# Designing a minibinder against an Acidobacteriota fibronectin type-III domain-containing protein

Target sequence: MTQLVAHVESIAGDDEGLIMSAGLDVRAAAAPASTTPSAPPALTATAGDHDGEIDLSWDTVRGARSYVVERSPDPPTESSWTHAAVSTRSQTTIEELTSGTRYWFRVAAITATGQSGWSNPAMKIAP

Starting binder: DKSKKERKKMYDKIIDKVLKINRDKIKEFAKKGGSSKKFDKFIQKIYDQLNKEFMKEYELNGLSSEEIAEMFTEMFTLFEQKLGRQIEEFAKEQ

A model of the two together, with the target as the first chain:
Amino acid sequence: MTQLVAHVESIAGDDEGLIMSAGLDVRAAAAPASTTPSAPPALTATAGDHDGEIDLSWDTVRGARSYVVERSPDPPTESSWTHAAVSTRSQTTIEELTSGTRYWFRVAAITATGQSGWSNPAMKIAP
Amino acid sequence: DKSKKERKKMYDKIIDKVLKINRDKIKEFAKKGGSSKKFDKFIQKIYDQLNKEFMKEYELNGLSSEEIAEMFTEMFTLFEQKLGRQIEEFAKEQ
């Protein structure tokens, strides 16, 4: 259970209707505070609207507040990944890439309990 | 740590600004509730605002994803604490 849920539950006291109406689970206070966040599933890379742009999308991760995106040249290795973007949505566009070059991407969710593992990587040749 | 205290001051500034911008909507949720769908959508809007304000205060170039995730995790944790206190304050108003 997150600190937000714990604060709301403490404040609401006997008003479980308010907490449930706010979309918070008051019974989560009786269970472990959090779950380990899942790696973002379904990462896809498609050509963006302009040369040098690649559009990324993935499925949302429960509890994610934002996502970190990394990119790698081809071939990816354990040391080839560098920061590409932060997004508060399950999508982003990576810009200023070299047209005709193959890039790899991966994404991790950022939650109140930390960073998830990395998604399966996705590859795309920059337009 | 002096650098850690300075980061917290930056987070407080960002969070307090975003809470102020959304004061009326937070009060509405604290007093009347709402559907979980509406609340989730509102919270997403707040996280968008936190991200935008963070980018005004701090340049991410040259940081690792681990460093970035640590900073955002710290800010989100502090945000959740402050939001909870504000909801408590509104819930006590008559």
């Amino acid at each position: 259970m997150t600190q937000l849920v714990a604060h709301v539950e403490s404040i609401a006291g006997d008003d479980e209707g308010l907490i449930m109406s706010a979309g918070l689970d008051v019974r989560a206070a009786a269970a472990p505070a959090s779950t380990t966040p899942s790696a973002p599933p379904a990462l896809t890379a498609t050509a963006g609207d302009h040369d040098g742009e690649i559009d990324l999308s993935w499925d949302t991760v429960r509890g994610a507040r934002s996502y970190v995106v990394e990119r790698s040249p081809d071939p990816p290795t354990e040391s080839s990944w560098t920061h590409a973007a932060v997004s508060t949505r399950s999508q982003t566009t990576i810009e200023e890439l070299t047209s005709g070059t193959r890039y790899w991407f991966r994404v991790a969710a950022i939650t109140a309990t930390g960073q998830s593992g990395w998604s399966n990587p996705a590859m795309k040749i920059a337009p | 740590d002096k650098s850690k205290k300075e980061r917290k001051k930056m987070y407080d500034k960002i969070i307090d600004k975003v809470l102020k911008i959304n004061r009326d909507k937070i009060k509405e949720f604290a007093k009347k509730g709402g559907s979980s769908k509406k609340f989730d959508k509102f919270i997403q809007k707040i996280y968008d605002q936190l991200n935008k304000e963070f980018m005004k205060e701090y340049e991410l170039n040259g940081l690792s994803s681990e460093e970035i995730a640590e900073m955002f995790t710290e800010m989100f944790t502090l945000f959740e604490q402050k939001l909870g206190r504000q909801i408590e304050e509104f819930a006590k108003e008559q």

All structures and binding effects described here come from a prediction model, and none was measured in the lab.

## Helices 2 and 3 at target R65, V86 and R89

Round 1 tries Y47F/M55K/F76W/L83E, and predicted binding is much weaker than for the starting design. In that design, binder Y47 and M55 (helix 2) lie against target R65 and V86, respectively. On helix 3, F76 meets target R65, S66 and I110, and L83 meets target L4. The variant cannot be placed reliably, perhaps because two hydrophobic contacts become charged.

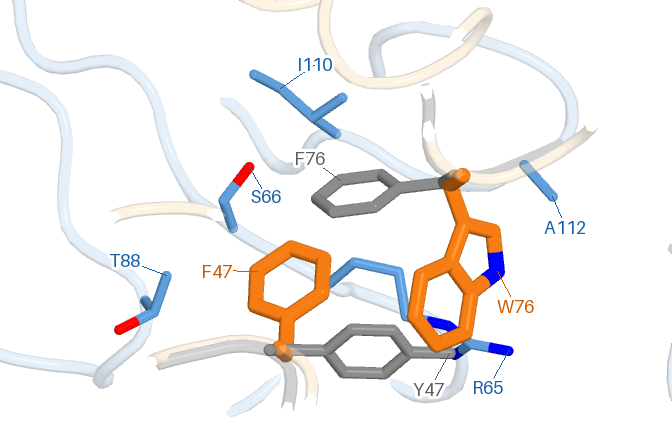
Y47F and F76W laid onto the earlier pose near target R65, S66 and I110, with old side chains gray, new ones orange and target residues blue. The close-ups each come from a single predicted structure, whose polar contacts are dashed; only those that persist from model to model count as bonds in the text.

Round 2 tests F76A alone, which the calculation strongly disfavors. No credible binding mode remains. A methyl group presumably cannot fill the space the ring occupies beside target R65, S66 and I110.

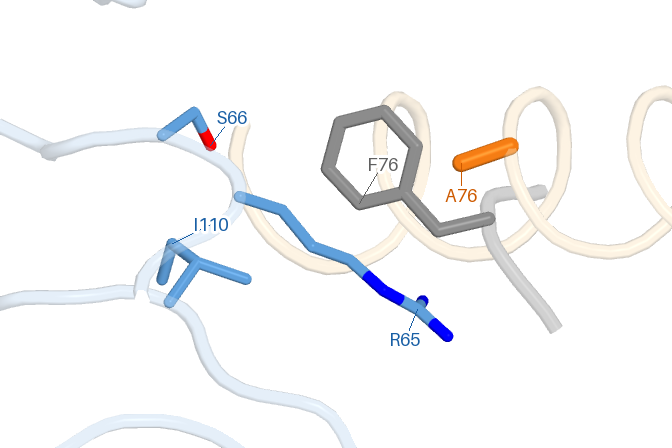
F76A with target R65, S66 and I110.

In round 3, D48F underperforms in silico. On helix 2, the aspartate hydrogen-bonds to target T88 and forms a salt bridge with target R89. Phenylalanine can do neither, which probably explains why the docking becomes uncertain.

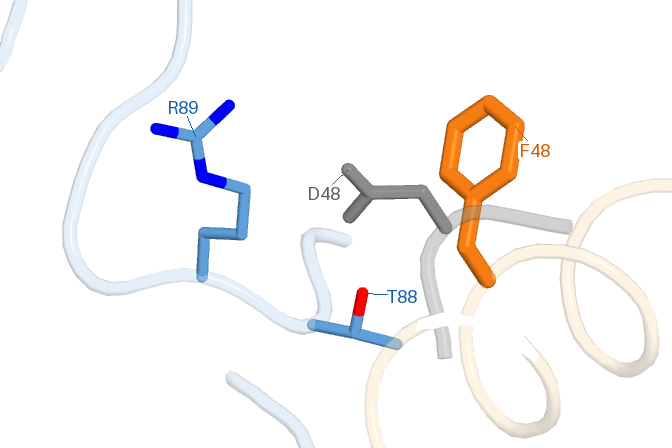
D48F with target T88 and R89.

Round 4, F72P/G84I, is predicted to be highly deleterious. Both sit in helix 3, where F72 covers target V86 and I110 and G84 grazes target H7 and I11. The variant has no dependable placement. Proline may disrupt the helix, though isoleucine could also crowd the target.

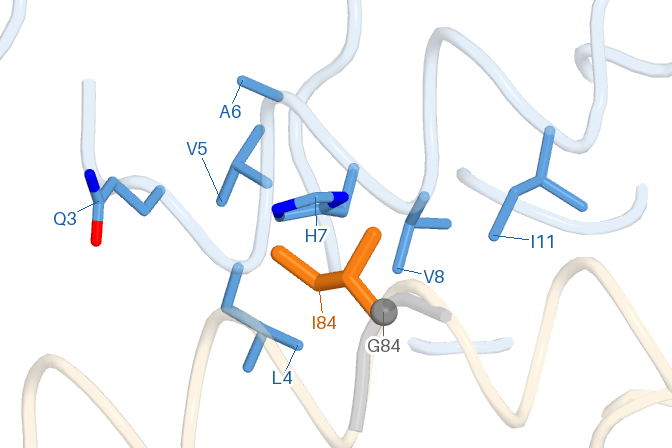
G84I laid onto the earlier pose near target H7 and I11.

## The binder's loops and helix 3

With G34P/L63I/F76A/E80L in round 5, predicted binding is far weaker and the complex is unresolved. Loop residues G34 and L63 only brush target S21 and H83, whereas E80 on helix 3 pairs with target R65 and touches target L4. Leucine cannot keep that salt bridge, but F76A already causes a large drop alone.

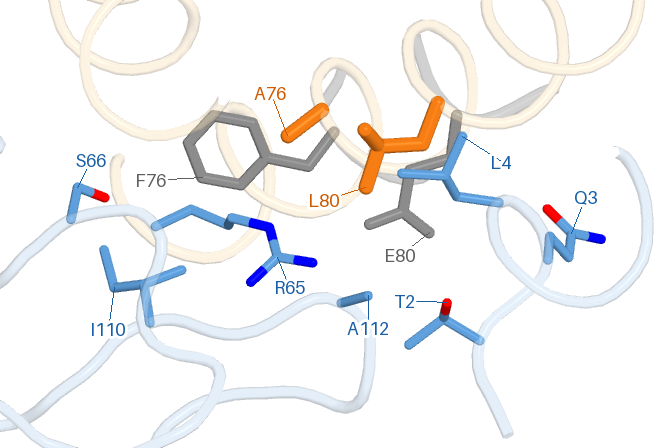
E80L and F76A laid onto the earlier pose near target L4, R65, S66 and I110.

Round 6 brings L63Y/E80N, and it underperforms badly in silico, again without a trustworthy pose. Since binder L63 is marginal to the interface, losing the charge opposite target R65 is the likelier cause, though the bulky tyrosine may contribute.

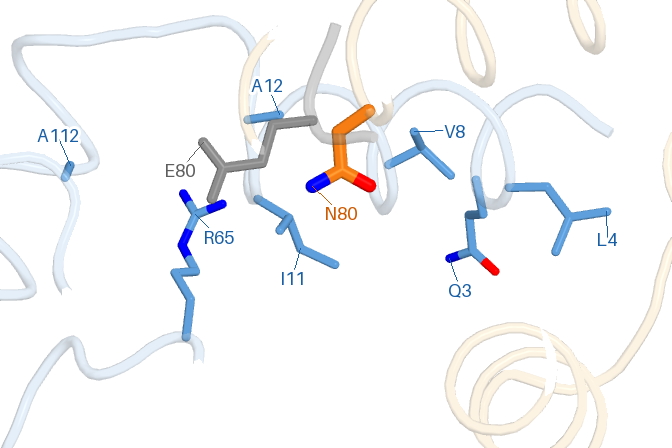
E80N with target L4 and R65.

The calculation disfavors G33D/F76L in round 7 and leaves its placement in doubt. G33 is a loop residue that skims target S21. Leucine at 76 may fit less well against target R65, S66 and I110, or the loop may need glycine's flexibility.

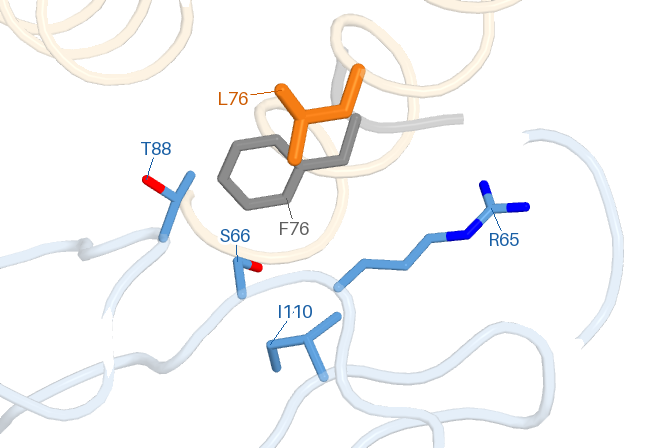
F76L with target R65, S66 and I110.

In round 8, T77N makes predicted binding much stronger and becomes the incumbent. The threonine on helix 3 hardly reaches target A112, while asparagine hydrogen-bonds to both the A112 backbone and target R65. Its longer side chain, with an amide that both donates and accepts, seems well suited to bridging them. The binder also repositions, bringing its F39 against target L4 and V8.

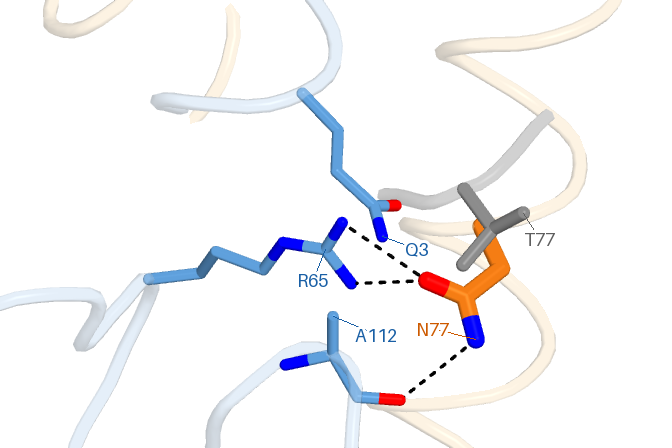
T77N with target R65 and A112.

Round 9, A30Y/F76Q, underperforms the new incumbent in silico. Position 30 on helix 1 goes from no lasting contact to grazing target M20. Q76 stays against target R65 and turns the contact with target S66 into a hydrogen bond. As the binder moves, its N51 trades target T88 for a hydrogen bond to S66, and its F39 leaves target L4 and V8. The new polar bonds apparently do not repay the lost packing.

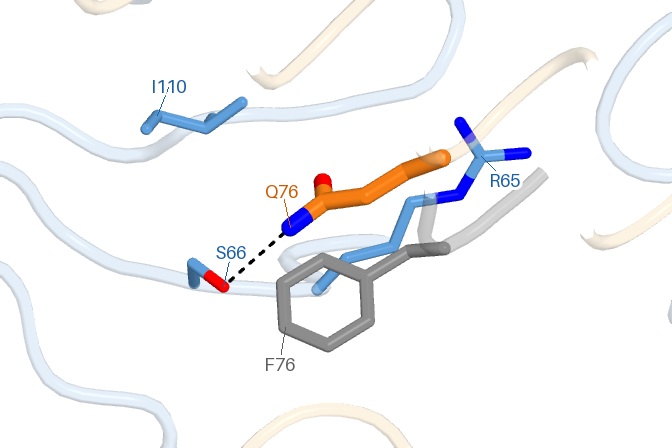
F76Q with target R65, S66 and I110.

## Target I110, Q115 and the interface margins

Round 10 combines I43L/L60G/A69S/F72L, which the calculation favors, so it takes over as incumbent. On helix 2, position 43 keeps target M1 and adds target L4, while loop position 60 gives up target H83. On helix 3, S69 retains alanine's contacts with target I110 and Q115 and adds a hydrogen bond to Q115. L72 still covers target V86 and I110.

In the adjusted pose, binder S65 gains a hydrogen bond to target H83, and binder T73 loses its bond to the target T111 backbone. No single mutation can be credited.

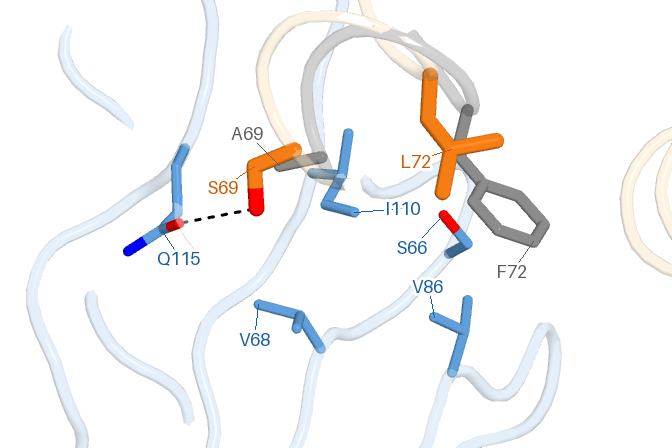
A69S and F72L with target V86, I110 and Q115.

Q81K, in round 11, is predicted to be neutral, so the incumbent stays. The pose moves, but neither residue at this helix 3 position engages the target consistently, which likely explains the indifference.

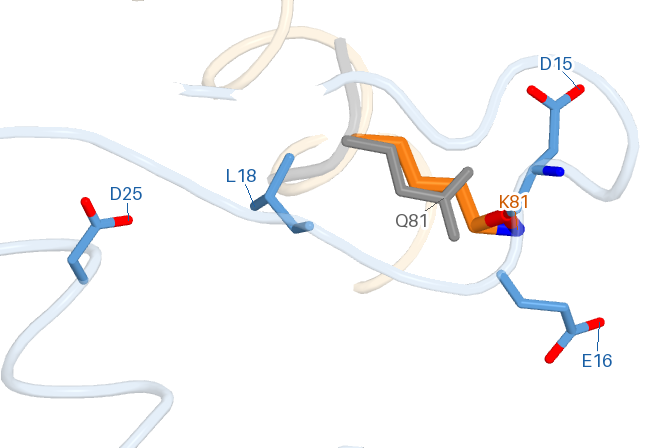
Q81K with target D15, E16, L18 and D25.

## Helices 2 and 3 around target T88 and A112

For L43F/N51Y/L63N/F76W in round 12, predicted binding is much weaker. F43 loses target M1 and L4, and N63 loses a faint contact with target H83. Position 51 on helix 2 leaves target T88 to lean on target V86 and hydrogen-bond to its backbone. W76 touches target S66 as well as R65. The larger rings may displace the binder, since its Y47 comes off target R65 and its L72 off target I110.

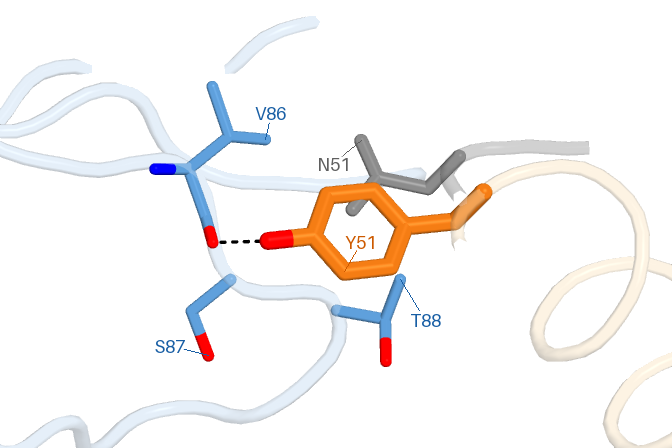
N51Y with target V86, S87 and T88.

Round 13 tries D40Y/L43V/D48E/N77E, predicted to be strongly deleterious. On helix 2, position 40 loses a slight contact with target V5, and V43 falls short of target M1 and L4. E48 keeps the charge but only grazes target T88 and R89, suggesting that length matters there. E77 forfeits the hydrogen bonds to target R65 and A112, and binder Q44 lets go of target T88 and R89.

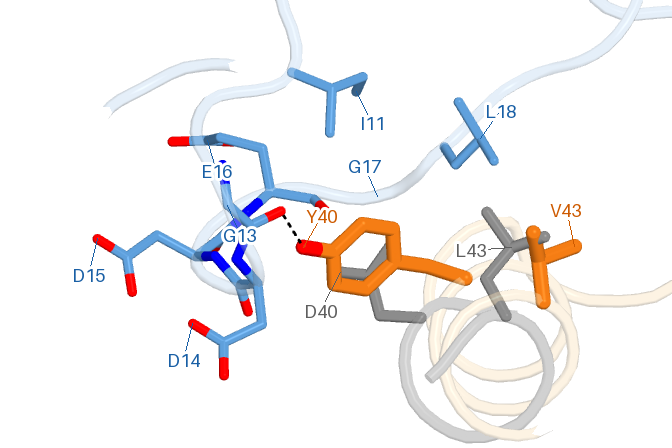
D40Y and L43V with target I11, D14, D15 and L18.

The calculation heavily disfavors round 14, F39Y/N77E/E80T/E88I. Position 39 on helix 2 leaves target I19 and skims target G23 and L24, while position 88 on helix 3, previously free, picks up I19. E77 and T80 scarcely reach target R65. Losing their hydrogen bond and salt bridge to it, along with bonds to the target A112 and M1 backbones, plausibly outweighs the new hydrophobic contact.

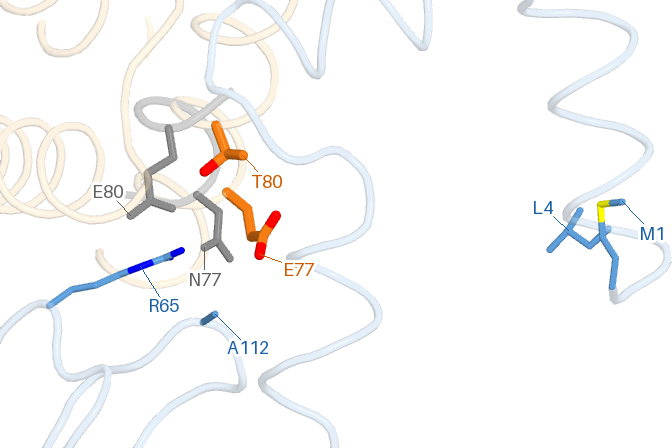
E80T and N77E with target M1, L4, R65 and A112.

In round 15, L43V/D48E/N77D/G84N underperforms by a wide margin in silico. V43 again loses target M1 and L4, and E48 touches target T88 without aspartate's polar bonds. N84 contacts target V26, where glycine grazed target H7. D77 forms a salt bridge with target R65 but loses the target A112 backbone, possibly because a carboxylate cannot donate a hydrogen bond.

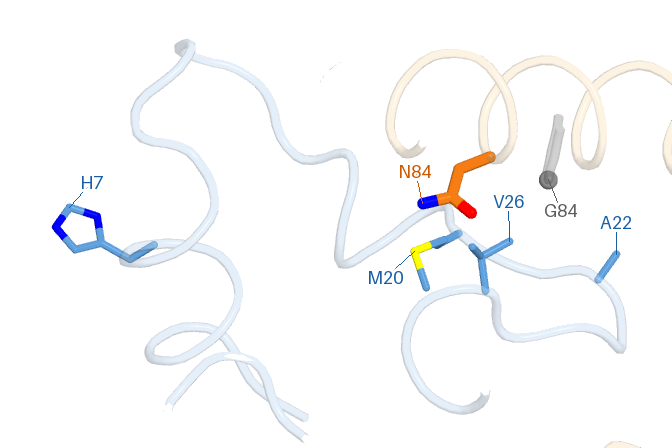
G84N with target H7, M20, A22 and V26.

Round 16, N51V/F76M, is predicted to be beneficial and becomes the incumbent. V51 keeps target T88 and adds target V86, a good nonpolar partner for valine. M76 lies against target R65 as the ring did, so this position need not be aromatic. With the binder resettled, its T73 regains the hydrogen bond to the target T111 backbone, and its M55 leaves target V86. Either mutation could account for the gain.

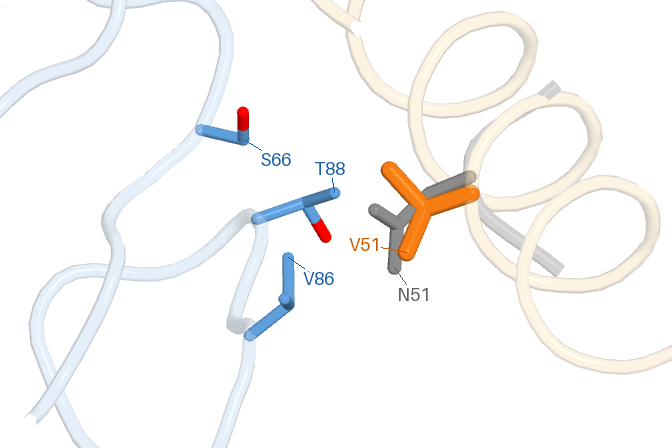
N51V with target S66, V86 and T88.

## Target H83, R65 and Q115

Predicted binding is far weaker for L43K/I68Q/E80S/E88R in round 17, which yields no reliable complex. In the incumbent, L43 no longer has a consistent partner and E88 just brushes target H7. I68 on helix 3 rests on target H83, and E80 pairs with target R65, so these two are the more likely losses.

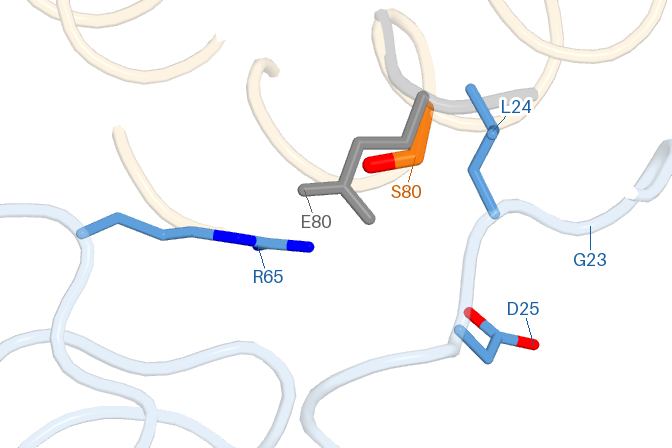
E80S laid onto the earlier pose near target G23, L24, D25 and R65.

Round 18 tests S69T, which the calculation disfavors. Threonine keeps serine's contacts with target I110 and Q115, including the hydrogen bond. However, binder L72 swaps target I110 for V86, and binder T73 loses target T111 and G114. The extra methyl probably nudges these neighbors out of place.

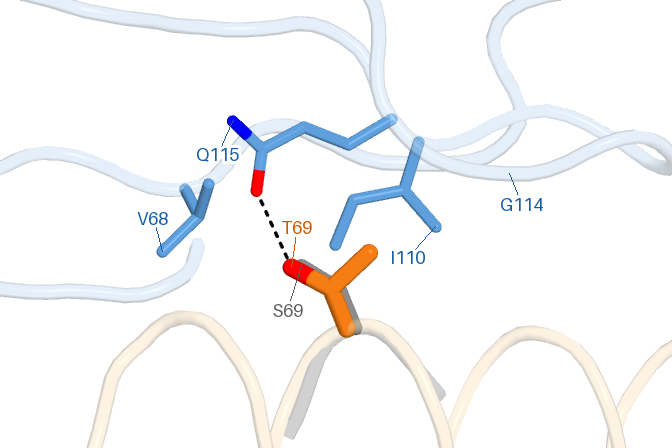
S69T with target I110, G114 and Q115.

## What the target wants from a binder

The best design overall is the round 16 incumbent, carrying I43L/N51V/L60G/A69S/F72L/F76M/T77N. Its interface is modelled with confidence, and its predicted binding is much stronger than the starting design's.

Final binder: DKSKKERKKMYDKIIDKVLKINRDKIKEFAKKGGSSKKFDKFLQKIYDQLVKEFMKEYEGNGLSSEEISEMLTEMMNLFEQKLGRQIEEFAKEQ

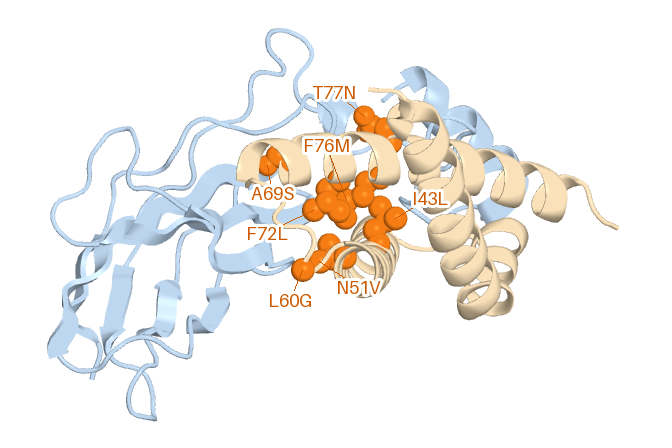
The final complex, with the target pale blue, the binder pale orange and side chains that differ from the start as orange spheres.

The predictions favor surrounding target R65 with binder Y47, a sizeable hydrophobic residue at 76 (methionine or phenylalanine), asparagine at 77 and glutamate at 80. N77, which also bonds to the target A112 backbone, is the only gain traced to a single mutation. Every variant lacking E80 does much worse, although each carries other changes.

On helix 2, they favor Q44 and the short acid D48 at target T88 and R89, with a compact valine at 51 against target V86 and T88. Along helix 3, the preferred arrangement has binder S65 bonding to target E70 and H83, I68 on target H83, a small serine at 69 bonding to target Q115, leucine at 72 on target I110, and T73 bonding to the target T111 backbone.

The calculations argue against phenylalanine at 48, threonine at 69 and alanine at 76. With less certainty, since these appear only in combinations, they also disfavor glutamate at 48, proline at 72, tryptophan at 76 and acids at 77.